Client: An aspartate sits among the valines on one face of acylphosphatase, a lone negative charge in an oily patch. How does my 85-residue minibinder meet that site?

Target sequence: MARTVRVHLIIHGLVQGVWYRKHAAEEARRSGLAGYVRNLPDGSVEAEAEGEPDAVDRFVQWCGKGPPLARVQQVQVSPRPVIGQAGFAVVR

Starting binder: DEEEGDNDTEAQLIERARKFTVNAEGNLDAGGMSIGKVSERYARRNIRRIKRLIRAAASREDAAMGEFYIAILKRQLRKNEAVLQ

Predicted structure:
Amino acid sequence: MARTVRVHLIIHGLVQGVWYRKHAAEEARRSGLAGYVRNLPDGSVEAEAEGEPDAVDRFVQWCGKGPPLARVQQVQVSPRPVIGQAGFAVVR
Amino acid sequence: DEEEGDNDTEAQLIERARKFTVNAEGNLDAGGMSIGKVSERYARRNIRRIKRLIRAAASREDAAMGEFYIAILKRQLRKNEAVLQ
């Protein structure tokens, strides 16, 4: 029973300059998720993830931890319409 | 405060579930309604709130998003129930 969800994430904390985007993309791809990750001008990281509910849930939990050098303080999660994106991109 | 959200209708609960915030300590907030300040003092309130949110999420037209929300809410429910044992 394949089901697809898409979520939008804003990740706050010490999350830029710590390879967050690289590790997030690796985690997303490993879980079969589509979407993107990028740095925002205010120092936060933005992502969207699309895929099976369980995989998206695991990705959100990973985002709350981040890579070893990150200090994640908060993750905001909101729904988005599914768009059928292929692959997961690091965006500048 | 402890009062906001307790008198919500099902439609208002569905709206609160549009945005979740998780902080570094794992505390959870659903649209401004705290359900993650896990302690003996708040556990029964949080359990009642979470059960209402689960029921609202289960009635959503978008069943896949409902499943996603229910998974998050059930994890939080277990945390609160554990404090009362």

Consultant: All structures and outcomes here are a model's predictions, not laboratory measurements. A binder strand runs along a target strand, with backbone hydrogen bonds from binder Phe20, Val22 and the loop residue Ala24 to target Val77, Val75 and Gln73. From the binder's third helix, Phe68 lies against the valines, Arg75 pairs with that aspartate, Asp57, and Glu67 pairs with target Arg3.

Client: With the start as the working design, what does F20I+T21Y do?

Consultant: The design is far less likely to bind, by the model. Binder Phe20 bonds to target Val77 and binder Thr21 rests against target Gln74, whereas the variant has no reliable placement. Both mutations reshape the pairing strand, and either could be responsible.

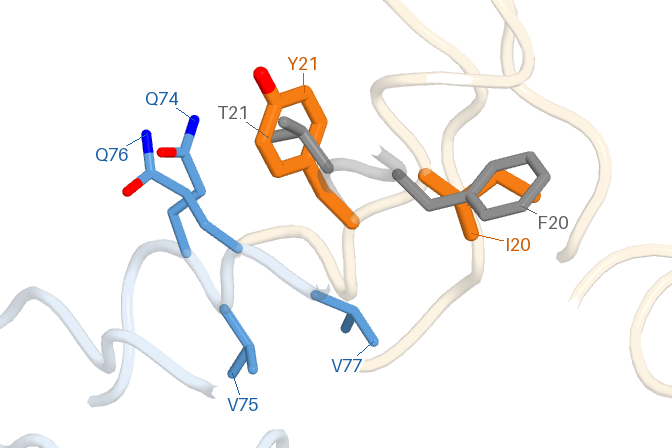
F20I+T21Y beside target Gln74 through Val77, with old side chains gray, new ones orange and target residues blue. In every panel, a dashed line is a polar contact in that particular model; a bond that most other predictions lack is treated as absent in the text.

Client: What about A24S?

Consultant: Predicted affinity is about the same. Serine keeps alanine's backbone bond and packing with target Gln73, and its hydroxyl brings no evident benefit. The working design retains Ala24.

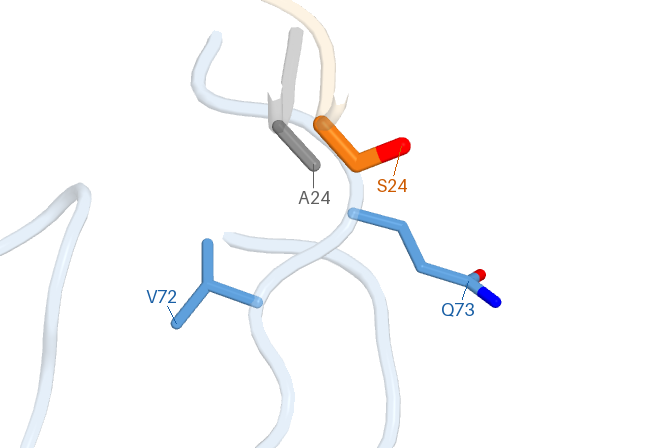
A24S beside target Val72 and Gln73.

Client: And I72T?

Consultant: It is predicted to be very damaging. Ile72, in the binder's third helix, only grazes target Asp57, yet with threonine the model cannot place the binder confidently. A smaller, polar side chain may support the helix less well.

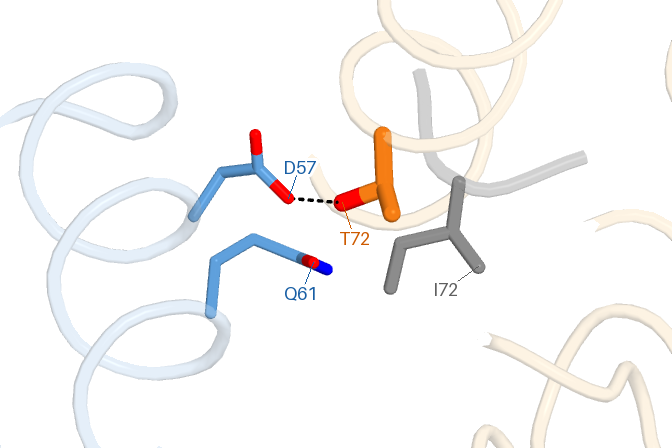
I72T near target Asp57 and Gln61.

Client: How does K19H+F68S fare?

Consultant: Predicted affinity falls sharply. Binder Lys19 lies against target Gln76, while binder Phe68 covers target Val7, Val56, Asp57, Val60 and Val77. The variant has no dependable pose. Losing the ring over that nonpolar patch is a plausible cause, though this pair cannot separate the mutations.

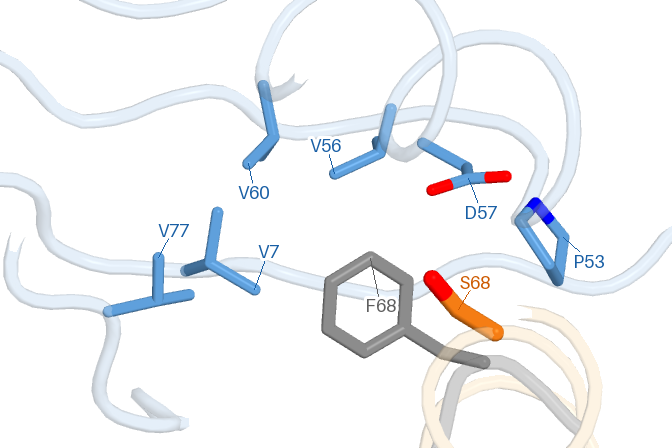
F68S laid onto the earlier pose, with target Val7, Val56, Asp57, Val60 and Val77.

Client: What happens with R18N?

Consultant: Binding becomes much less likely, by the model. Arg18, in the binder's first helix, only brushes target Val77, Ser78 and Pro79, and asparagine leaves the complex uncertain. Such light contacts do not explain so large a loss.

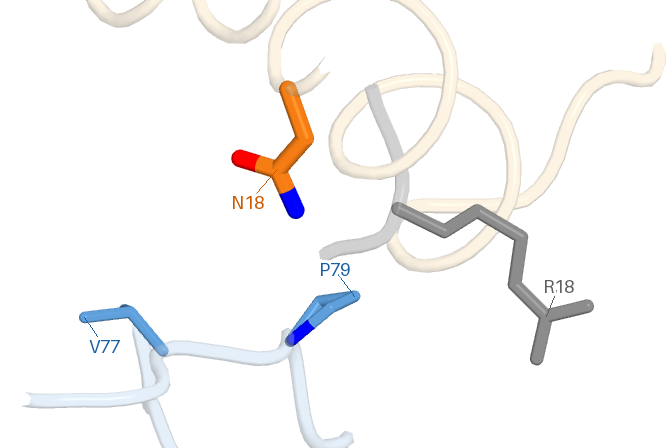
R18N laid onto the earlier pose, near target Val77 and Pro79.

Client: And R18E+R75K?

Consultant: Predicted affinity is far lower, and no convincing pose remains. Glutamate reverses the charge at binder position 18. Lysine keeps the charge of binder Arg75, but may not reproduce its salt bridge to target Asp57 or its packing against target Gln61. Neither mutation can be blamed alone.

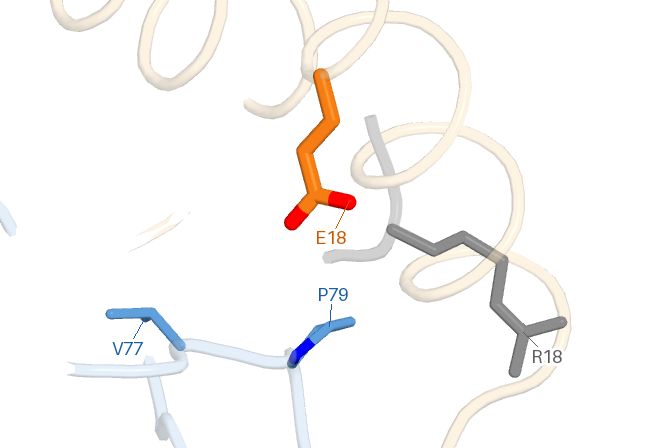
R18E superposed on the earlier pose, near target Val77 and Pro79.

Client: What does A64Q do?

Consultant: Predicted affinity decreases. Binder Ala64 sits against target Arg3, whereas glutamine only skims target Arg3, Thr4 and Val5. Binder Phe68 also trades its contact with target Val77 for one with Pro53, suggesting that the longer side chain shifts how the helix sits.

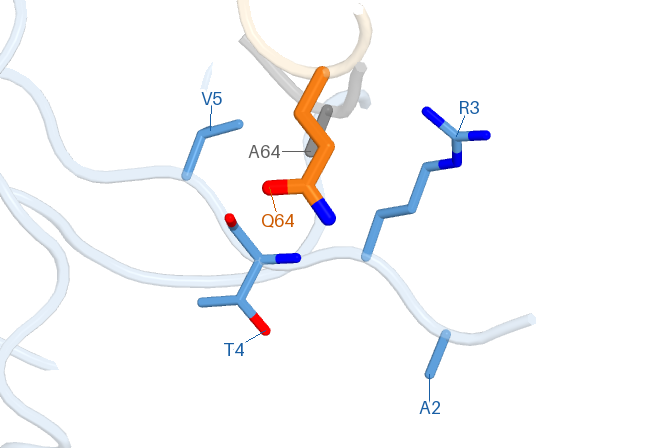
A64Q beside target Ala2, Arg3, Thr4 and Val5.

Client: How about E25D?

Consultant: The model makes this design far less likely to bind. Glu25, in a binder loop, has no lasting target contact, yet shortening it by one carbon leaves no trustworthy pose. The contacts offer no explanation.

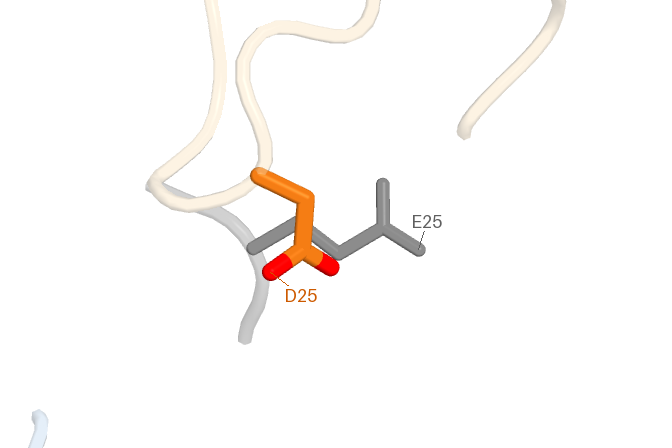
E25D laid onto the earlier pose, with no target residue close enough to draw.

Client: And F68V?

Consultant: That mutation is predicted to be severely damaging. Binder Phe68 spans valines from the target's helix and strands, and its replacement yields no confident complex. Valine is also nonpolar, so size and reach probably matter, and its branched shape may suit the binder's helix poorly.

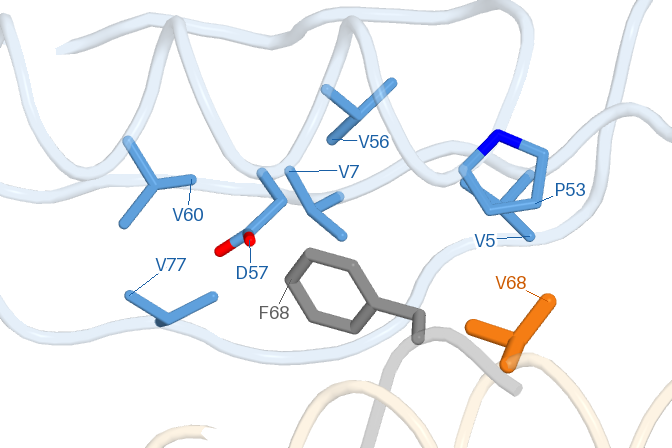
F68V laid onto the earlier pose, with target Val5, Val7, Val56, Asp57, Val60 and Val77.

Client: What comes of F20M+A64W?

Consultant: Predicted affinity drops steeply. The model no longer settles on a pose, where before binder Phe20 bonded to target Val77 and binder Ala64 touched target Arg3. Tryptophan may crowd the spot alanine occupies, but methionine could contribute too. The start remains the working design.

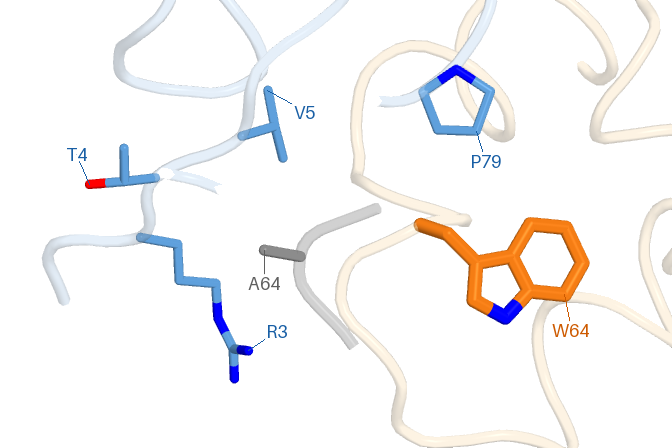
A64W laid onto the earlier pose, near target Arg3, Thr4, Val5 and Pro79.

Client: What about A63K?

Consultant: This design is far more likely to bind, by the model, and becomes the working design. Binder Ala63 has no consistent target contact, and lysine only brushes target Arg3. Elsewhere, binder Phe20 gains packing against target Val77. Lysine and arginine are both positive, so the benefit is probably indirect.

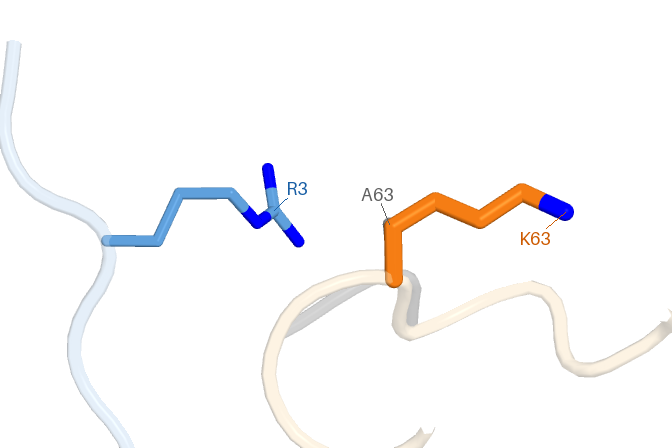
A63K beside target Arg3.

Client: How does A24S fare with Lys63 in the binder?

Consultant: Here predicted affinity is much lower, so alanine stays. Serine again keeps the bond and packing with target Gln73, but binder Phe20 loses its packing on target Val77. A mutation tolerated in one design can be costly in a close relative.

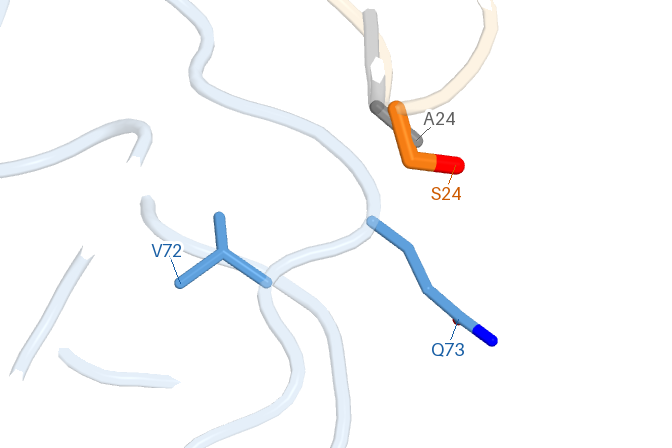
A24S with target Val72 and Gln73.

Client: And R18K?

Consultant: It is predicted to be highly damaging. In the working design, binder Arg18 rests against target Pro79. Lysine only grazes target Ser78 and Pro79, and binder Ala24 loses its packing with target Gln73. Positive charge alone seems insufficient, and arginine's length and flat tip may be what counts.

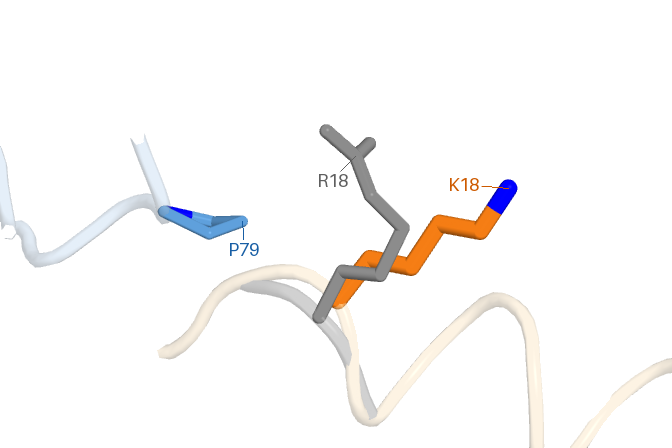
R18K beside target Pro79.

Client: What does A17L+I35L do?

Consultant: Predicted affinity increases, and both mutations join the working design. Neither binder position, 17 in the first helix or 35 in a loop, holds a target contact before or after, but binder Thr21 gains packing against target Gln76. Altered packing within the binder might adjust the strand, though neither mutation can take sole credit.

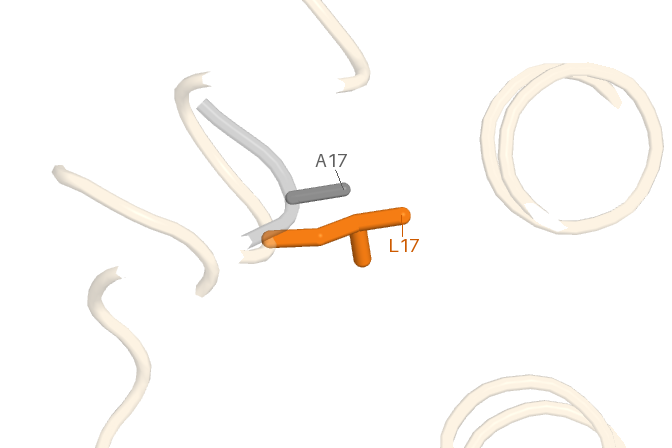
A17L, with no target residue close enough to draw.

Client: How about N23L?

Consultant: Binding is far less likely, by the model. Asn23, on the binder's strand, lightly touches target Gln73 and Gln74, and leucine leaves the placement unresolved. A polar side chain may suit those glutamines better, though the slight contacts leave that uncertain.

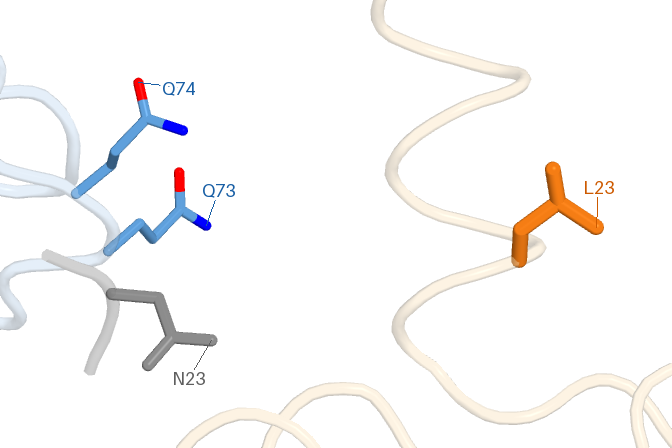
N23L laid onto the earlier pose, beside target Gln73 and Gln74.

Client: And R75M?

Consultant: Predicted affinity is lower, so the binder keeps Arg75. Methionine preserves the packing against target Gln61 but cannot form the salt bridge to target Asp57. That suggests the charge pair adds something beyond a long side chain's packing.

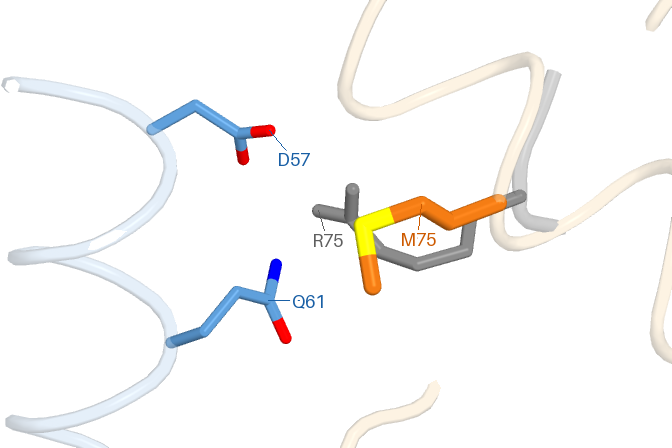
R75M beside target Asp57 and Gln61.

Client: What happens with F20L?

Consultant: It is predicted to be advantageous and enters the working design. Leucine keeps the backbone bond to target Val77 but loses phenylalanine's packing against it, so the contacts do not account for the gain.

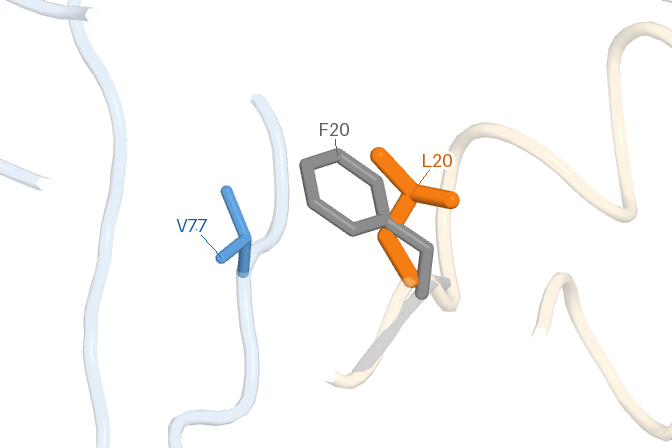
F20L beside target Val77.

Client: Which design comes out best overall?

Consultant: The one carrying A17L+F20L+I35L+A63K, whose predicted affinity is far higher than the start's and whose interface is modelled confidently.

Its sequence: DEEEGDNDTEAQLIERLRKLTVNAEGNLDAGGMSLGKVSERYARRNIRRIKRLIRAAASREDKAMGEFYIAILKRQLRKNEAVLQ

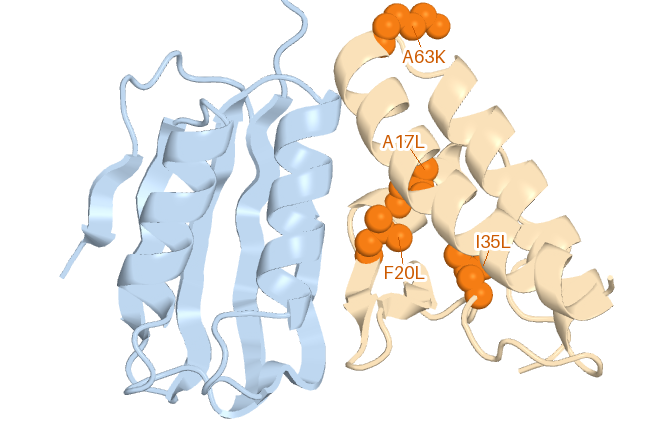
The whole final complex, with the target pale blue, the binder pale orange and side chains that differ from the start as orange spheres.

Client: So what does this target want from a binder?

Consultant: The predictions favor a paired strand with a helix alongside. Binder Leu20, Val22 and Ala24 make backbone bonds to target Val77, Val75 and Gln73, while binder Thr21 lies against target Gln74 and Gln76. Just before the strand, binder Arg18 makes a backbone hydrogen bond to target Ser78 and rests on Pro79.

On the binder's helix, they favor a large aromatic at 68 over the target's valines, nonpolar Met65 against target Val5 and Pro79, and a small residue at 64. Complementary charges flank these, with binder Glu67 meeting target Arg3 and binder Arg75 meeting target Asp57. The binder's Lys63 and its Leu17 and Leu35 pair are favored despite little or no direct contact.

They argue against shrinking binder Phe68, enlarging Ala64, removing Arg75's charge, replacing Arg18 or combining Ser24 with Lys63. Binder Asn23, Glu25 and Ile72 are also best kept: they hardly meet the target, yet the substitution tried at each sharply lowers predicted affinity.